# Minibinder substitutions at a site on a GntR family regulator

A tryptophan sits at one end of the binding site on this bacterial GntR family transcriptional regulator, in a loop that leads on from a short helix and carries both hydrophobic and acidic side chains. The starting design is a 93-residue helical minibinder. All structures and changes in binding described here are computational predictions, unconfirmed by measurement.

Target sequence: MAQVGRFNKLEVVKEVDFGVYLDGGELGTILLPQRYTPEDCELGDWIDVFLYFDSEDLLIATTESPRVEVGRCEMLKVIDVNNAGAFMDWGLPKDLLVPYSEQLKPMEVGYSYVVYVFHDQDSDRIAASTRLQDYLAEESVWVKPRQAVNLLIAGRTDLGYKAVINDQYLGLIFRDDAFRPLKVGERLPGFIKNIRPDGKIDLVISQGTLQGDHDLGEQIIESLRASGGVSTLTDKSQPEEIYRTFRVSKKKYKQALGSLYRSKRILLSAEKIQLVK

Starting binder: SLERLEAMSQEELFQLYIKARRMLRRRLRAENGDDDDDDDNWFSEKISKKLKNLKFSPDDIDDEDFNLAAAAGMTDYQLYKFVKLLLAIMRKR

Folding the sequences together gives this model.
């Protein structure tokens, strides 16, 4: 079944001077304009096209690829604002509308925002929303701890970062689990860290955090043994040096050193750490 | 009916859940204003504030015949129960 606002593979059923018509099934016949029609296109050929609405709100096909399709999230730039809302550049001639009712906060020309794209079947319109919580689940239904996921950073928070998970859920990356500044709009692989009792989803972007804090302490001890019982990687070392060696934040490293010192497994000084025998 | 809901595919149930949840979020936004979609203003926290002192248990979910067409006519409490029922069915699978 042909789907508005998505890629479809459709059959050419008619040729005209200004393009071809494709069989959209229940959507009827759909124009693919000549400038997008492959040079060797013939009746009966099947073409990969994106379906959307032109400036006259008529269903139309293109062989161009927008930056995002219905049911997905992406960071897009606002290029115009008027009485209908904000219009974003998604890579097609007709801009993507974010109606005012779909705006979490006022949107301004020249700025970029993470949006969810939807087909409003009542108005026969493809639109977007910055109210991500209206379209994405905030509680786990089927995701599990340690499951690999695809993340899109949706915003900064007091606790860390809000992220879109597989275009279906929202979750949180705690500040200490990020290991570096993350940019809004950035895509990266991640994992489910934890599902809270209320179903909320905690995330990580590296394997190091999945090892747990007690494993870091043993890694430090093993590193010290390999280096003859002494290391110059102290709690005053640069975060980049720490990350290179242990793939953890400076804060996590300092916590691990403190724990090892309190348990009398290492000695700490300004210049070095030493294994206690 | 509950039997109809349990016969729906997981994807159909998920979409129904998201739509019902969106209806409830829009109603709460219209009643209380749009001031809480920052860091820790999750859907469950808004529901708790709106429905103070409500004694609700997953075991108290009725077997009433709910569907999306009827959801538009539900009270906030009925819609909340519907959202929780959908979530319970999906998690049970």
């Amino acid at each position: 079944m042909a789907q508005v606002g998505r890629f479809n593979k459709l059959e050419v059923v008619k040729e005209v001077d200004f393009g071809v018509y494709l069989d959209g099934g229940e959507l009827g016949t759909i124009l693919l304009p000549q400038r997008y029609t492959p040079e060797d296109c013939e009746l009966g050929d099947w073409i990969d096209v994106f379906l959307y609405f032109d400036s006259e709100d008529l269903l139309i096909a293109t062989t161009e690829s927008p930056r995002v399709e219905v049911g997905r999230c992406e960071m897009l730039k606002v290029i115009d604002v008027n009485n209908a809302g904000a219009f974003m550049d998604w890579g097609l001639p007709k801009d993507l509308l974010v109606p005012y009712s779909e705006q979490l906060k006022p949107m301004e020309v020249g700025y970029s925002y993470v949006v969810y794209v939807f087909h409003d079947q009542d108005s026969d319109r493809i639109a977007a929303s910055t109210r991500l919580q209206d379209y994405l689940a905030e509680e786990s239904v089927w995701v599990k701890p340690r499951q690999a996921v695809n993340l899109l950073i949706a915003g900064r928070t007091d606790l860390g970062y809000k992220a879109v998970i597989n275009d279906q859920y929202l979750g949180l990356i705690f500040r200490d689990d990020a290991f570096r500044p993350l940019k809004v709009g950035e895509r990266l692989p991640g994992f489910i860290k934890n599902i809270r009792p209320d179903g909320k989803i905690d995330l990580v972007i590296s394997q190091g955090t999945l090892q747990g804090d007690h494993d870091l302490g043993e890694q430090i001890i093993e590193s010290l043994r390999a280096s003859g019982g002494v290391s110059t990687l102290t709690d005053k070392s640069q975060p980049e040096e720490i990350y290179r060696t242990f793939r953890v934040s400076k804060k996590k490293y300092k916590q691990a050193l403190g724990s090892l010192y309190r348990s009398k497994r290492i000695l700490l000084s300004a210049e070095k750490i030493q294994l206690v025998k | 009916s509950l039997e109809r809901l349990e016969a729906m595919s997981q994807e159909e149930l998920f979409q129904l859940y998201i739509k019902a949840r969106r209806m409830l979020r829009r109603r709460l936004r219209a009643e209380n204003g749009d001031d809480d979609d920052d860091d820790d203003n999750w859907f469950s926290e808004k529901i708790s504030k709106k429905l103070k002192n409500l004694k609700f248990s997953p075991d108290d979910i009725d077997d009433e015949d709910f569907n999306l067409a009827a959801a538009a006519g539900m009270t906030d409490y009925q819609l909340y129960k519907f959202v929780k029922l959908l979530l319970a069915i999906m998690r049970k699978r």

The binder's helix 2 runs along the site, with Phe14 against a hydrophobic patch that includes target Trp142, and a row of arginines facing the region around target Asp134. Each mutant is compared with the baseline, the best design up to that point.

## The acidic loop and the tryptophan contact

The first mutant, Asp37→Thr with Phe82→Trp, is expected to enhance affinity. Binder Asp37 rests against target Leu104, whereas threonine only grazes it, and position 82 in helix 5 makes no lasting contact in either form. Elsewhere, binder Arg91 gains a salt bridge to target Glu139, and Arg25 loses a hydrogen bond to the Gln133 backbone. The contacts at the substituted positions do not explain the gain. Both substitutions enter the baseline.

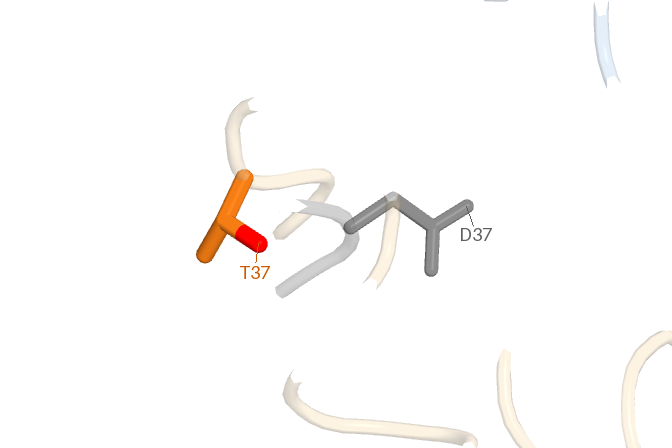
Asp37→Thr, with the old binder overlaid on the new pose and no target residue near enough to draw; close-ups show old side chains in gray, new ones in orange and target residues in blue. These views use one predicted model apiece and draw its polar contacts as dashes; the text goes by what most predictions agree on, which may be fewer bonds.

Combining Gly33→Asp with Leu54→Glu leaves predicted binding about the same. Both loop positions stay clear of the target, so the added negative charges have no partner there. Neither is retained.

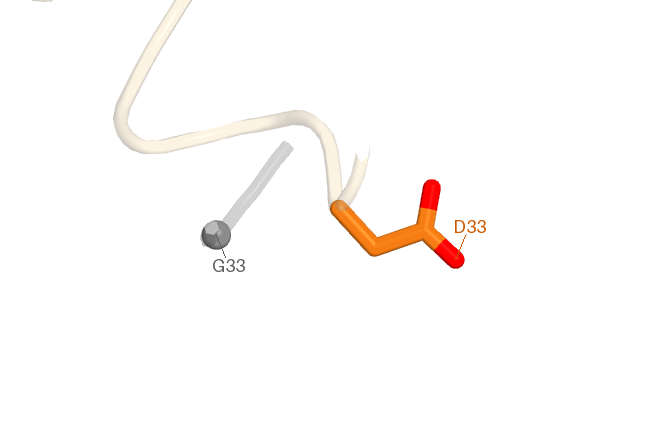
Gly33→Asp, with no target residue close enough to show.

Gln10→Asn together with Phe43→Leu is predicted to improve binding. The shorter amide at position 10 still lies against target Trp142, while position 43 in helix 3 stays off the interface. Binder Asp38 picks up contact with target Lys105, and Arg21 gives up its salt bridge to Glu138. A subtle repositioning of the binder may be responsible, but neither substitution can be credited alone. Both join the baseline.

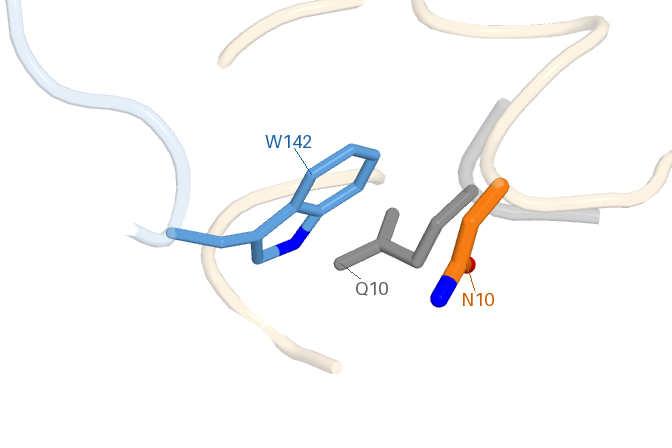
Gln10→Asn beside target Trp142.

## The polar middle of the interface

Arg21→Lys paired with Leu54→Glu is expected to reduce affinity. Arg21, in helix 2, hydrogen-bonds to the backbone of target Gln133 and Leu136. Lysine, lacking the branched guanidinium group, keeps the Leu136 bond and forms a salt bridge with Glu138. Position 54 remains away from the target. Binder Asp40 trades Leu104 for Lys162 and Lys200, while Arg25 and Asp38 lose packing contacts, so the cost may lie in this wider rearrangement. The baseline stands.

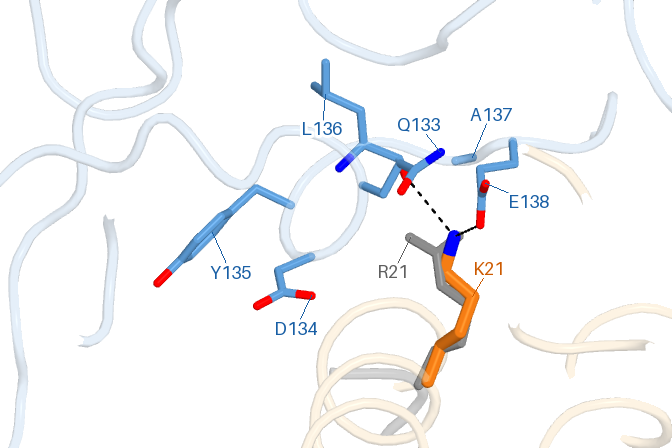
Arg21→Lys beside target Gln133 through Glu138.

Little change in affinity is expected from Asp40→Ala with Asn41→Glu. Alanine removes the loop's salt bridge from position 40 to target Arg131, but also a likely repulsion from Asp134. Glu41, in helix 3, preserves the hydrogen bond to Gln133 and pairs with Lys162, although it approaches the like-charged Glu138. Contacts from binder Arg26 to Tyr135 and Asp38 to Lys105 disappear. Gains and losses plausibly cancel, and the mutant is set aside.

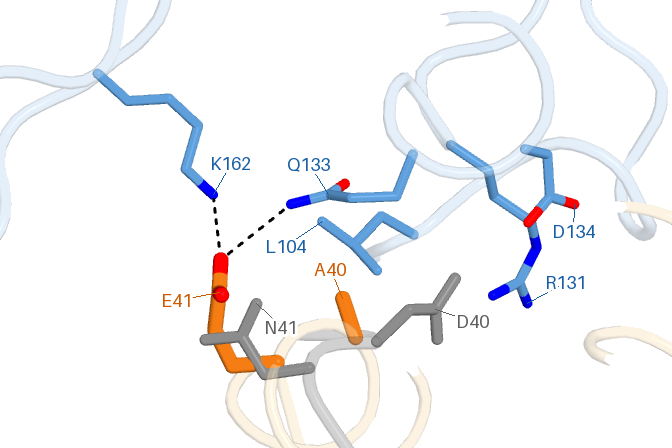
Asp40→Ala and Asn41→Glu with target Leu104, Arg131, Gln133, Asp134 and Lys162.

The reversion Thr37→Asp, made with Phe56→Leu, has no clear effect on predicted binding. Neither loop position engages the target before or after, and the baseline is unchanged.

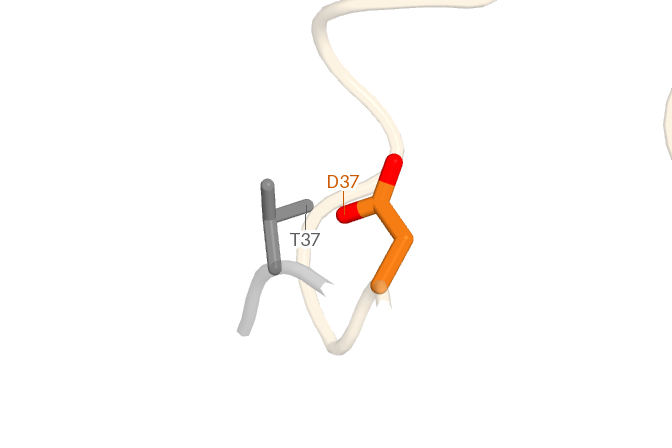
Thr37→Asp, with no target residue in drawing range.

With Arg4→Lys and Thr37→Asp, expected affinity again holds level. Position 4 in helix 1, like position 37, lacks a stable target contact. These reversions suggest that Thr37 matters little in the current baseline, although Phe82→Trp is never tested alone. Neither substitution is adopted.

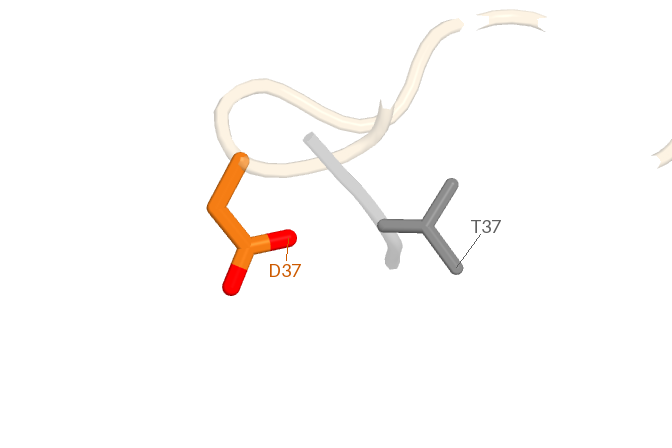
Thr37→Asp, with the old binder overlaid on the new pose and no target residue nearby.

## The arginines of helix 2 and their neighbours

Arg26→Gly with Ser44→Glu is predicted to impair binding. Glycine erases the salt bridge to target Glu102 and the hydrogen bond to Tyr135, and it generally destabilizes helices. In helix 3, Ser44 hydrogen-bonds to target Glu138, whereas glutamate puts negative charge beside Glu138 and Glu139. Binder Arg25 also loses its salt bridge to Glu138. Either substitution could account for the decline, and both are dropped.

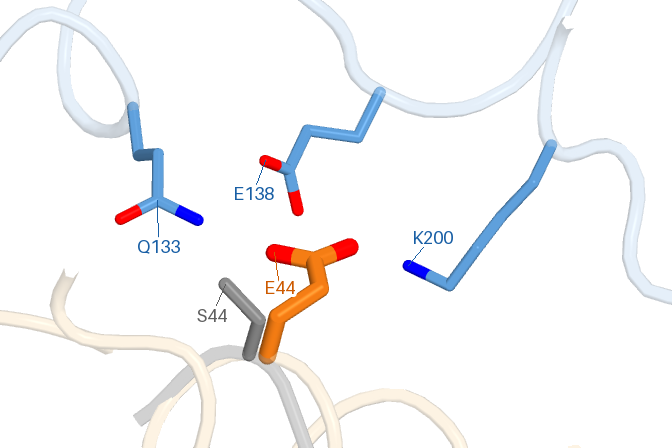
Ser44→Glu with target Gln133, Glu138 and Lys200.

Reduced affinity is expected for Arg22→His plus Arg29→Gln. Histidine still lies against target Asp134 and Tyr135 but loses the hydrogen bond to the Asp134 backbone. Gln29 detaches, giving up the salt bridge to Asp134 and a like-charge contact with Arg131. The Arg26–Tyr135 and Asp40–Leu104 contacts between binder and target also go. Weaker engagement of Asp134 is a plausible cause, and the baseline keeps both arginines.

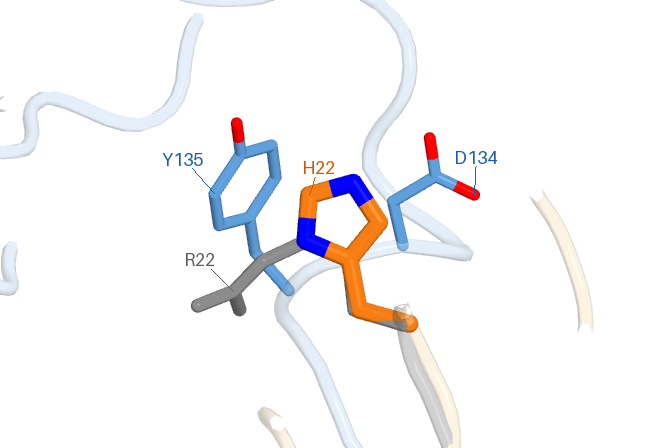
Arg22→His against target Asp134 and Tyr135.

When Arg21→Lys is combined with Thr37→Asp, predicted binding is roughly unchanged. This time Lys21 holds no persistent contact, position 37 stays free, and binder Arg91 loses its salt bridge to target Glu139. The backbone bonds of Arg21 thus appear dispensable here, so the earlier decline cannot simply be blamed on lysine. The mutant is not carried forward.

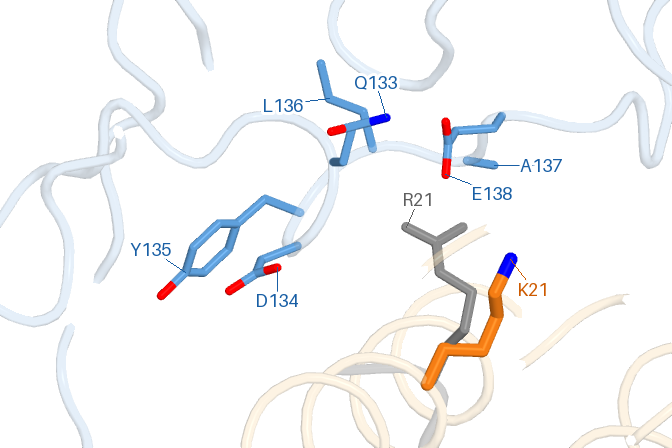
Arg21→Lys and the target segment from Gln133 to Glu138.

Asp34→Glu with Asp38→Asn is expected to leave affinity much as it is. In the binder's acidic loop, the longer Glu34 maintains the salt bridge to target Arg131, and neutral Asn38 still rests on Lys105. The loop seems to tolerate these conservative changes, though neither is kept.

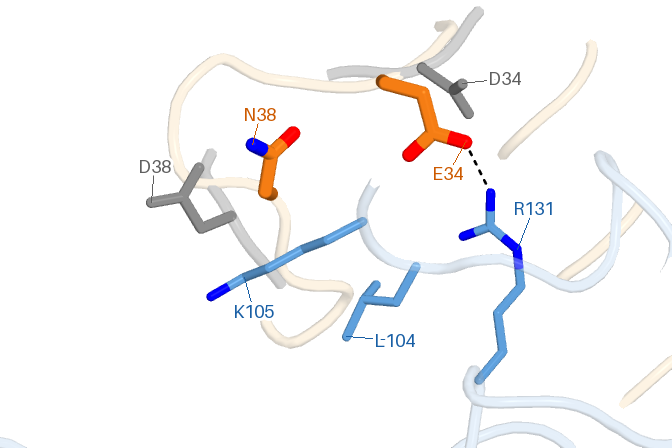
Asp38→Asn and Asp34→Glu with target Leu104, Lys105 and Arg131.

## The outer helices and the hydrophobic patch

No appreciable shift in binding is predicted for Asn67→Ser with Tyr77→Phe. These positions, in helices 4 and 5, sit outside the interface in both forms, and the baseline remains.

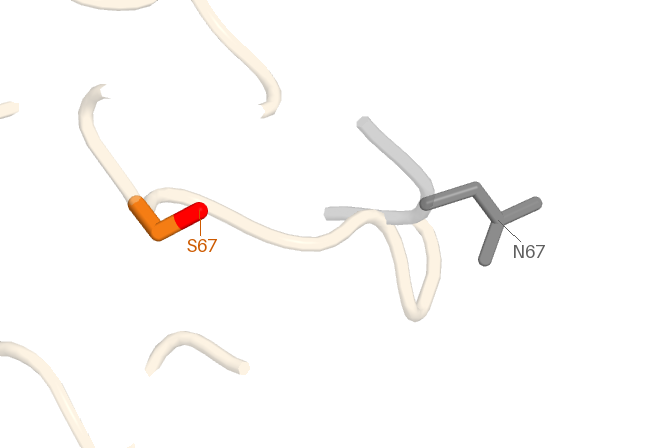
Asn67→Ser, with the old binder overlaid on the new pose and no target residue near enough to draw.

The mutant carrying Phe14→Tyr and Arg22→Thr is expected to reduce affinity. Binder Phe14 nestles among target Ala137, Val141, Trp142, Gln168 and Tyr169. Tyrosine adds a hydrogen bond to the Gln168 backbone but loses Val141 and Tyr169, suggesting that its hydroxyl displaces the ring. Thr22 keeps the backbone bond to Asp134 and the contact with Tyr135, yet no longer packs against Asp134. Binder Asp40 shifts from Leu104 to the Gln133 backbone. Poorer packing at either substituted position may be responsible, and neither change is retained.

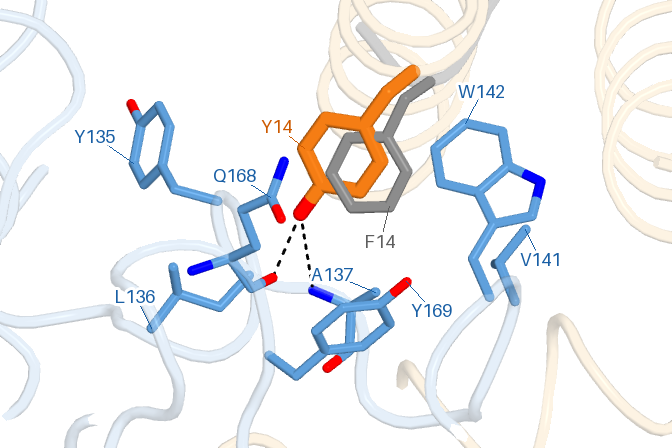
Phe14→Tyr among target Tyr135, Leu136, Ala137, Val141, Trp142, Gln168 and Tyr169.

For Ser44→Arg with Met90→Val, the prediction is impaired binding. Arg44 replaces the hydrogen bond to target Glu138 with salt bridges to Glu139 and Asp198, but comes close to positively charged Lys200. Val90, in helix 5, preserves methionine's contacts with Val141 and Trp142. Binder Glu11 gains a hydrogen bond to Gln168, while Arg25, Asp40 and Asn41 lose contacts. Since both charges fare poorly at position 44, added bulk may be the problem, although neither is tested alone. This mutant is discarded.

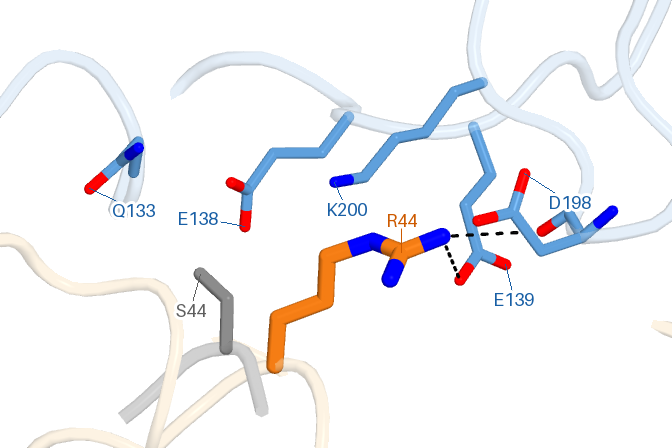
Ser44→Arg with target Gln133, Glu138, Glu139, Asp198 and Lys200.

## The complete interface

The best design carries Gln10→Asn, Asp37→Thr, Phe43→Leu and Phe82→Trp. It is predicted to bind far better than the starting design, with a confidently modelled interface. Of the substituted residues, only Asn10 stays in contact with the target, so the gain is probably largely indirect.

Final binder: SLERLEAMSNEELFQLYIKARRMLRRRLRAENGDDDTDDDNWLSEKISKKLKNLKFSPDDIDDEDFNLAAAAGMTDYQLYKWVKLLLAIMRKR

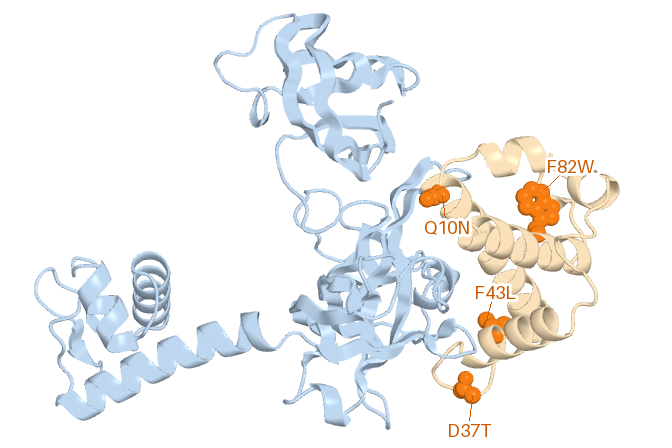
The final complex, with the target in pale blue, the binder in pale orange and side chains that differ from the start as orange spheres.

The predictions favor hydrophobic coverage of the patch around target Val141 and Trp142, supplied by binder Phe14 and Met90 with Asn10 alongside, and continued by Ile18 against Tyr135 through Ala137. They also favor long, positive side chains at binder positions 22, 25, 26 and 29, facing target Glu102, Asp134 and Glu138. A small hydrogen-bonding residue suits position 44, and an acidic residue at 34 complements target Arg131. Binder positions 21, 37, 38, 40 and 41 appear more tolerant.

On the evidence of paired substitutions, the changes to avoid are shortening Arg22, Arg26 or Arg29, adding a hydroxyl to Phe14, and placing a long, charged side chain at position 44.